# A minibinder against a MaoC-like domain-containing protein

The starting design is a 63-residue minibinder that lays its first strand alongside a strand of its target, a MaoC-like domain-containing protein from Betaproteobacteria. All structures and effects on binding described here are computed, not measured.

Target sequence: MYPKKNDRYVAAIAGATQKDVNAFGALHGTTGRTHTDPEYAQQHFGGVIVQGALVMAPVMDLCDAILGDAWYQNSEIETKFVAFTRLGDVVTVTIDVQESSPSALQLGYTCTLPDGKVVQAGTITHTPG

Starting design: MPKSYLEELAELAKEKGFKLKIDIPPEYEEEWNEILRESGYKDWDDFFRVMRERGLKVERVRR

The predicted pose of the binder on its target:
Amino acid sequence: MYPKKNDRYVAAIAGATQKDVNAFGALHGTTGRTHTDPEYAQQHFGGVIVQGALVMAPVMDLCDAILGDAWYQNSEIETKFVAFTRLGDVVTVTIDVQESSPSALQLGYTCTLPDGKVVQAGTITHTPG
Amino acid sequence: MPKSYLEELAELAKEKGFKLKIDIPPEYEEEWNEILRESGYKDWDDFFRVMRERGLKVERVRR
């Protein structure tokens, strides 16, 4: 069913462990010390940082579920890295339909911590085709 | 040199065919610069220049 203005979709992601971050890095090449070296990350960033792409994946999974797997081809994604996600942070992804017409769809998304702090946010503009 | 996750997102954008715009808030600019340097980029200008040279369709959001 085509998304309507003010529809909302929510998913929560369990907090990543160091093992999860290391495995993601090994698979995708994102193996910088900010993710994989706890001592370095503590000294330079106050703790290990979860890869932003790991946080972004559930946003894209929800879009697949909402729009079907071809949605990418007529879309623009704007993303803002508001704050870093740390080991153990449970992240809630919320997608809100901001505008909906037969010719255009605009989605807003946020990735938030349990206390309401935003770590990542953006928009997806999609032209049905 | 390890790949940055921003580079991974840019590659995914090209693979899937969507446009990507990245908004870099000033609050974390120095931390981002350190992450970029670990991946071999001098700064954000260098990152976006290299992405364009590789044919990746990624842009910086202007304020």

Binder K19, K21 and D23 form backbone hydrogen bonds with target S75, I77 and T79. The binder's first helix runs past target H28, G52 and M60, while its second covers target F45 and F84. Side chains from both helices and the strand gather around target F81.

Every substitution is in the binder, and each mutant is compared with the parent sequence, the best design up to that point.

## K16→G + I35→L

K16→G + I35→L gives a large predicted loss. In the parent sequence, binder K16 rests against target Y72, and I35 against target F45 and F84. The mutant cannot be placed reliably. Glycine removes a side chain and may loosen the first helix, though the reshaping at position 35 could also matter.

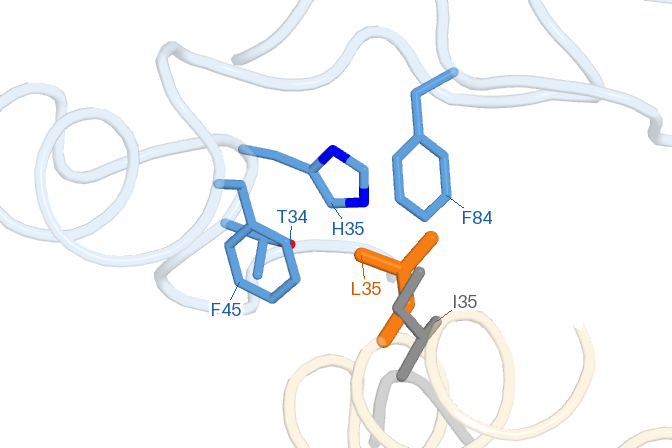
I35→L beside target T34, H35, F45 and F84, with the old side chain gray, the new one orange and target residues blue. Here and below, any dashes link polar atoms that lie close in one sampled model; the text counts only contacts that most of the models share.

## G17→L + E38→F

Predicted affinity falls sharply with G17→L + E38→F, and no dependable complex emerges. Binder E38 has a salt bridge to target R33 and a hydrogen bond to its backbone, neither of which a phenylalanine side chain can supply. Binder G17 only grazes target Y72 and Q73, but its loop may need glycine's flexibility.

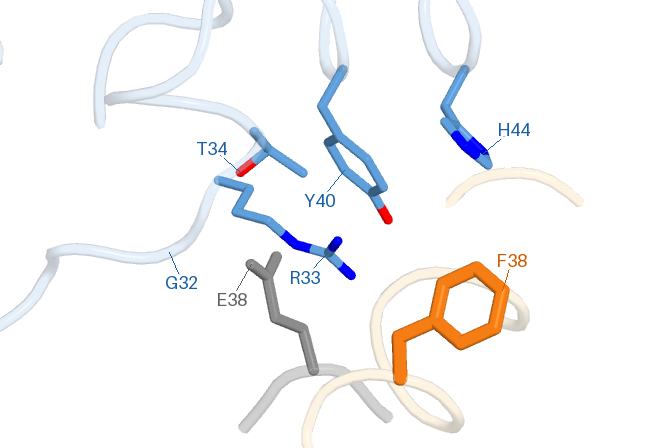
E38→F overlaid on the parent's pose, near target R33, Y40 and H44.

## I22→E + E34→Q

The I22→E + E34→Q mutant is predicted to bind far worse, and its placement is uncertain. Binder I22 lies against target F81, where a carboxylate would probably be costly to bury. Glutamine might retain binder E34's hydrogen bonds to target Y40 and H44, but lacks its charge.

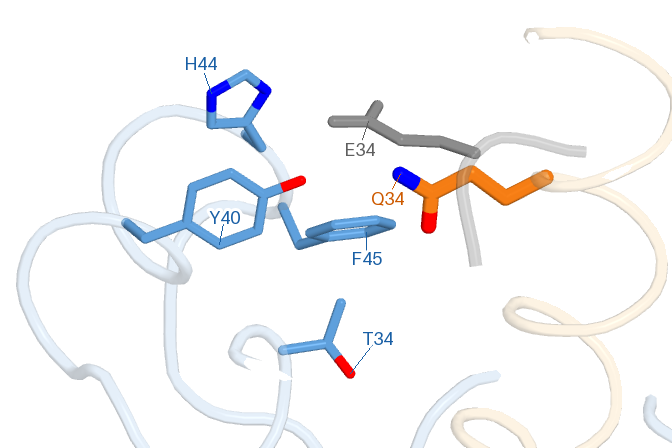
E34→Q overlaid on the parent's pose, with target Y40, H44 and F45.

## F18→W + L20→M + W32→I

F18→W + L20→M + W32→I brings a steep predicted loss, with no clear binding mode. In the parent, binder F18 nestles among target M60, Y72, S75 and I77, L20 meets target I77, and W32 meets target F81 and F84. All three replacements are hydrophobic, which suggests a problem of shape.

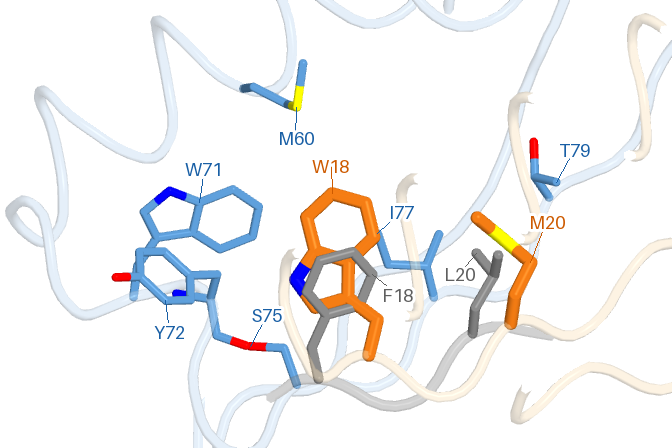
F18→W + L20→M among target M60, Y72, S75 and I77.

## F18→K + K19→P + V61→R

With F18→K + K19→P + V61→R, predicted affinity drops heavily and the binder's position is unresolved. Lysine brings charge to the largely nonpolar site of binder F18. Proline lacks the amide hydrogen that binder K19 offers when pairing with target S75 and I77. Either could outweigh any attraction between the new arginine and target E78.

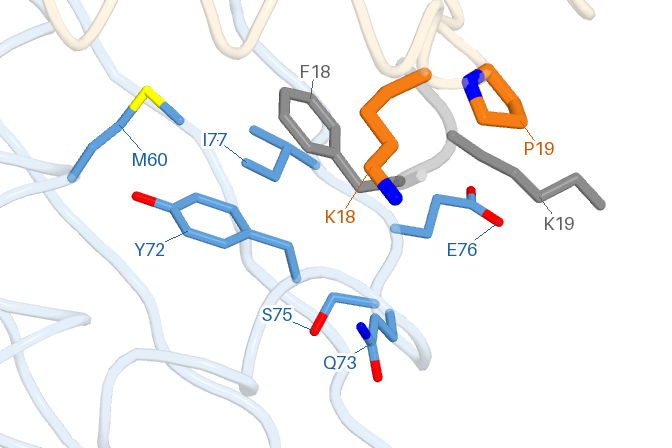
F18→K + K19→P superposed on the parent's pose, by target Y72, S75 and I77.

## L6→F + K21→G + V61→E

A large predicted loss follows L6→F + K21→G + V61→E, leaving no trustworthy arrangement to inspect. Glycine removes binder K21's salt bridge to target E76 and tends to destabilize strands. Binder E61 would put negative charge beside target E78, while F6 adds bulk near target F81. Any of these may contribute.

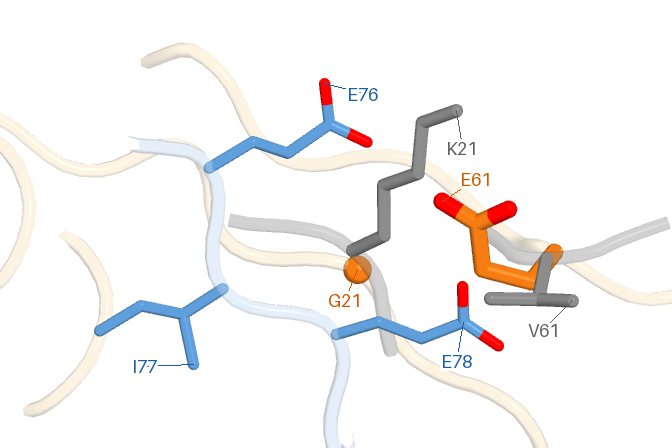
K21→G + V61→E set onto the parent's pose, opposite target E76, I77 and E78.

## I22→F + I35→M + E38→R

I22→F + I35→M + E38→R is predicted to bind worse. Binder F22 still touches target F81, but M35 keeps target F45 while losing F84. Binder R38 leaves target G32 and R33 for Y40, H44 and F45, plausibly because the two arginines repel. Its new hydrogen bonds apparently do not offset the combined losses.

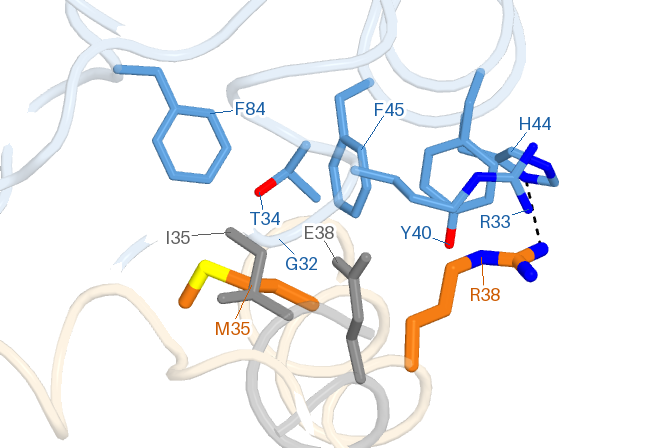
I35→M + E38→R with target R33, Y40, H44, F45 and F84.

## Y5→E + K19→I + I35→Q

Predicted affinity rises with Y5→E + K19→I + I35→Q, which becomes the parent sequence. Binder Y5's contacts with target H35, Q51, G52 and F81 give way to a hydrogen bond from E5 to the backbone of target G52. Binder I19 preserves the strand pairing with a branched side chain suited to strands, and Q35 touches target T34 and F45 instead of F45 and F84. A carboxylate may suit the backbone amides where the target helix begins, but no substitution can be credited alone.

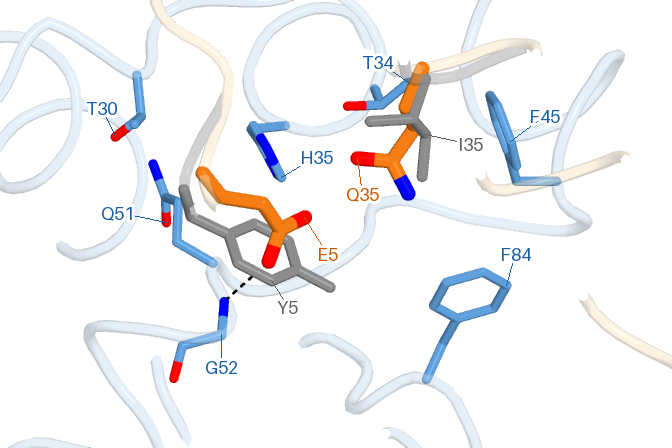
Y5→E + I35→Q near target T34, F45, Q51 and G52.

## K3→N + K16→M + Y28→I

K3→N + K16→M + Y28→I produces a large predicted loss. Binder N3 keeps the backbone bond to target G29, and M16 still meets target Y72. Position 28 retains target V82 but exchanges A83 and F84 for F81, while binder E8 loses target F24. Uncovering target A83 and F84 may be part of the cost.

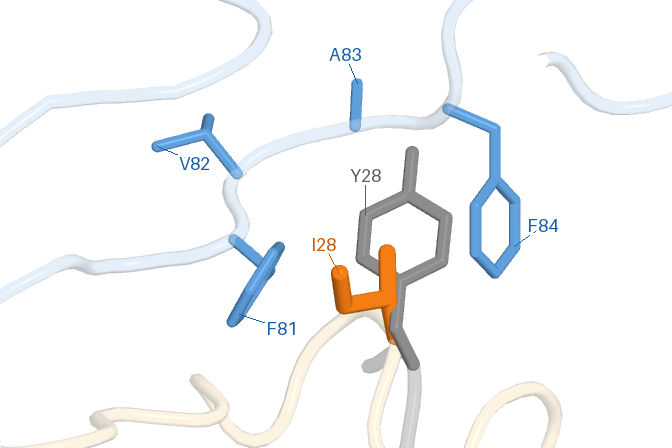
Y28→I beside target F81, V82, A83 and F84.

## P25→K + Y28→V

P25→K + Y28→V is predicted to bind better, and both substitutions are carried forward. Binder P25 leans on target K80 and F81, whereas K25 touches target F81 and V82 and forms a backbone hydrogen bond with F81. Replacing proline frees an amide, which probably extends the strand pairing. Binder V28 reaches target F81 and, unlike isoleucine, keeps A83 and F84. Binder E27 also gains a salt bridge to target K117, although some nonpolar contacts elsewhere disappear.

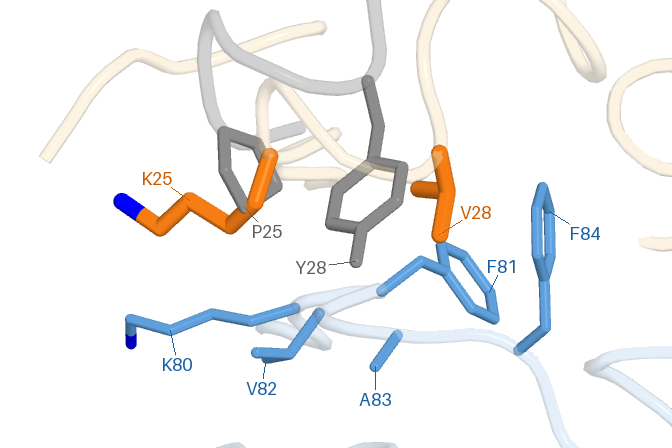
P25→K + Y28→V along target K80 through F84.

## L9→F + E31→V

Predicted affinity falls a long way with L9→F + E31→V. Binder F9 adds target G52 and M56 to leucine's contacts, but nearby binder E5 loses a backbone bond to target A53, acquired with the last parent. Binder V31 retains glutamate's neighbors, target T34, F45, I49 and F84, without its hydrogen bond to T34. Crowding by the ring or loss of that polar anchor could be responsible.

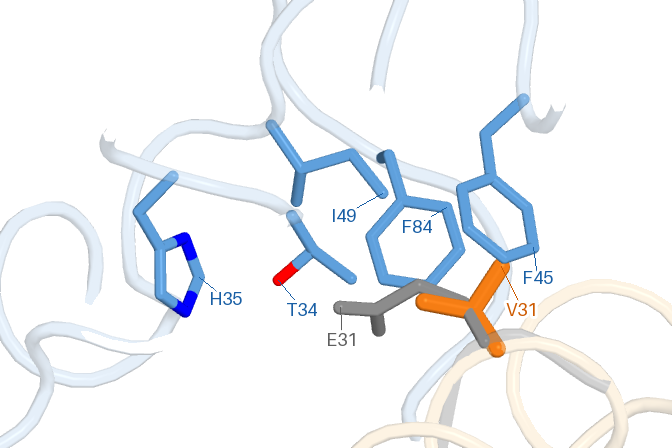
E31→V among target T34, F45, I49 and F84.

## P2→R + E5→F

The P2→R + E5→F mutant shows a large predicted loss. Binder R2 trades proline's contacts with target T31 and G32 for a hydrogen bond to T31. Binder F5 lies against target G52, A53 and F81, giving up glutamate's bonds to the target backbone. This is consistent with a site that prefers a hydrogen-bond acceptor to a ring.

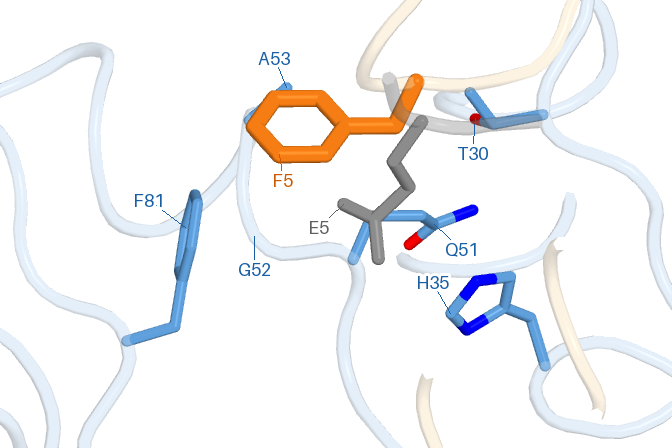
E5→F next to target G52, A53 and F81.

## K21→I + I22→Y

K21→I + I22→Y is predicted to bind much worse, with no convincing fit to the target. Isoleucine cannot reproduce binder K21's salt bridge to target E76, and tyrosine may be too large or polar for binder I22's place against target F81.

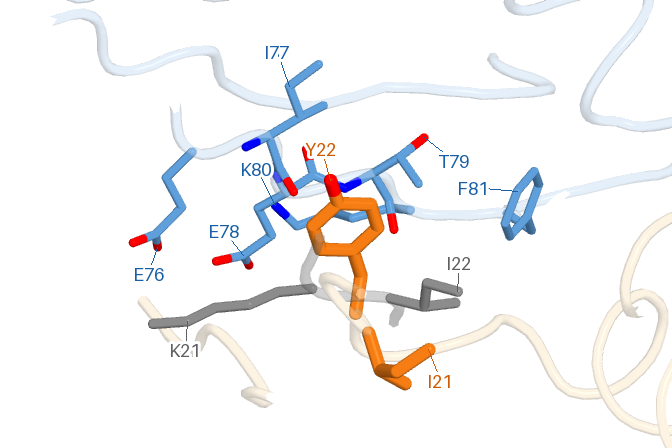
K21→I + I22→Y overlaid on the parent's pose, along target E76 through F81.

## E5→Y + I22→R + E38→T

For E5→Y + I22→R + E38→T, the predicted loss is large and the bound geometry remains uncertain. Restoring tyrosine likely forfeits binder E5's bonds to target G52 and A53. Arginine introduces charge beside target F81, and threonine may be too short to reach target R33.

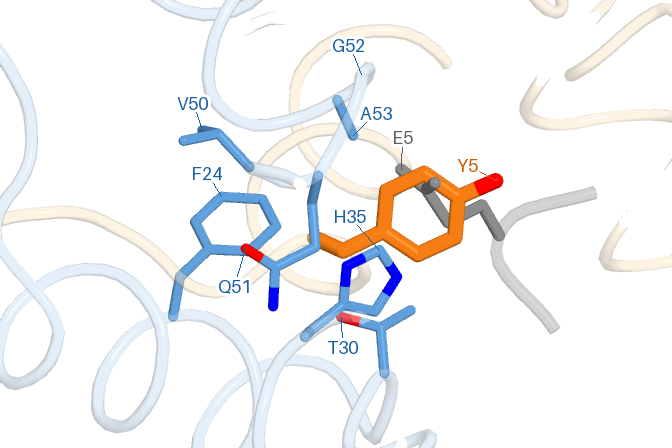
E5→Y superposed on the parent's pose, near target Q51, G52 and A53.

## K21→I + I24→M

Predicted affinity falls with K21→I + I24→M. Binder I21 maintains the backbone bonds to target I77 and T79 but loses the salt bridge to E76. Position 24 only skims the target before and after. The missing positive charge is a likely cause, even though binder D23 gains a salt bridge to target K80.

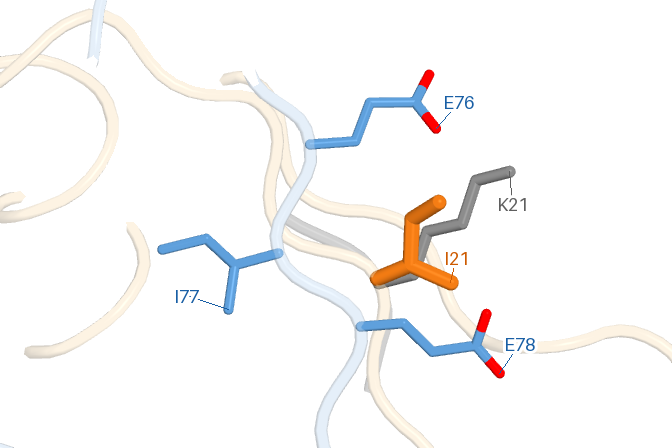
K21→I facing target E76, I77 and E78.

## E8→Q + I19→H + K25→A

E8→Q + I19→H + K25→A leaves predicted affinity about unchanged, so the parent sequence stays. Binder Q8 loses a hydrogen bond to target H28 and adds contact with target F24. Binder H19 and A25 keep their backbone bonds to the target strand, suggesting that the backbone matters more than the side chain at these positions.

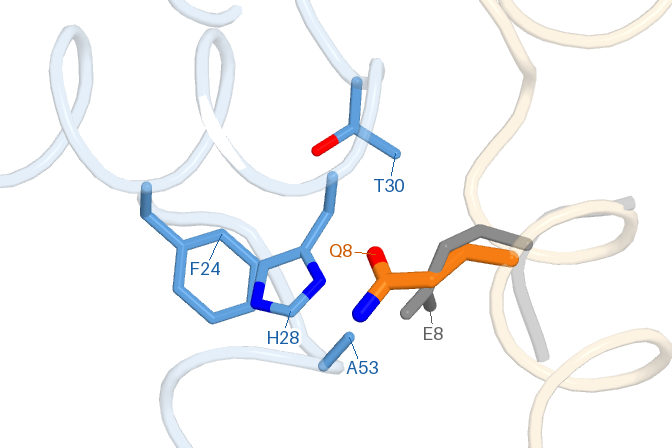
E8→Q beside target F24, H28 and T30.

## W32→F + W44→F + L56→V

W32→F + W44→F + L56→V yields a predicted gain, and all three are kept. Binder F32 touches target F81 as tryptophan does, while binder positions 44 and 56 make no lasting target contact. Binder E5 gains target H35 but loses its bond to A53, and L9 and L12 lose target A53 and M60, respectively. These contacts do not explain the gain; a better-fitting binder core is one possibility.

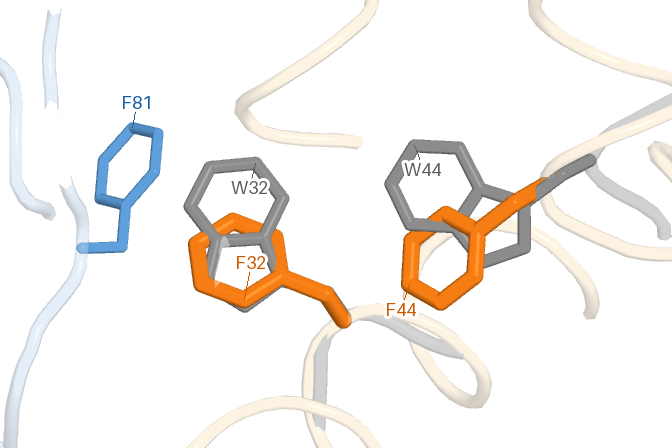
W32→F + W44→F shown with target F81.

## The final design

The best design overall carries Y5→E + K19→I + P25→K + Y28→V + W32→F + I35→Q + W44→F + L56→V. It is predicted to bind far better than the start, and its interface is modelled with confidence.

Final sequence: MPKSELEELAELAKEKGFILKIDIKPEVEEEFNEQLRESGYKDFDDFFRVMRERGVKVERVRR

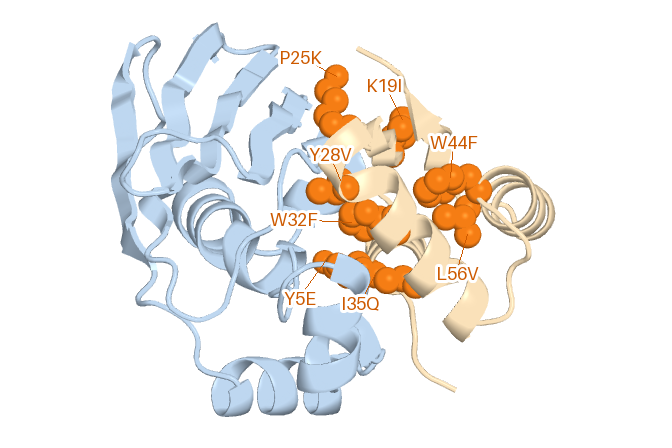
The final complex, with the target pale blue, the binder pale orange and side chains that differ from the start as orange spheres.

## What the target wants from a binder

The predictions favor continuous backbone pairing from binder positions 19, 21, 23 and 25 to target S75 through F81. Positions 19 and 25 accept varied side chains but fare better without proline. Position 21 appears to want a positive charge, as lysine supplies beside target E76 and E78.

They also favor closely sized hydrophobic residues: binder F18 against target Y72 and I77, and binder L6, L9, I22, V28 and F32 around target F81. Glutamates provide the polar anchors, with binder E5 bonding to the backbone of target G52, E31 to target T34, and E38 to the backbone of target R33.

Because every mutant combines substitutions, these preferences remain inferences. The predictions argue against charged or aromatic residues at binder position 22, tryptophan or lysine at 18, an aromatic ring at 5, and giving up binder K21, E31 or E38.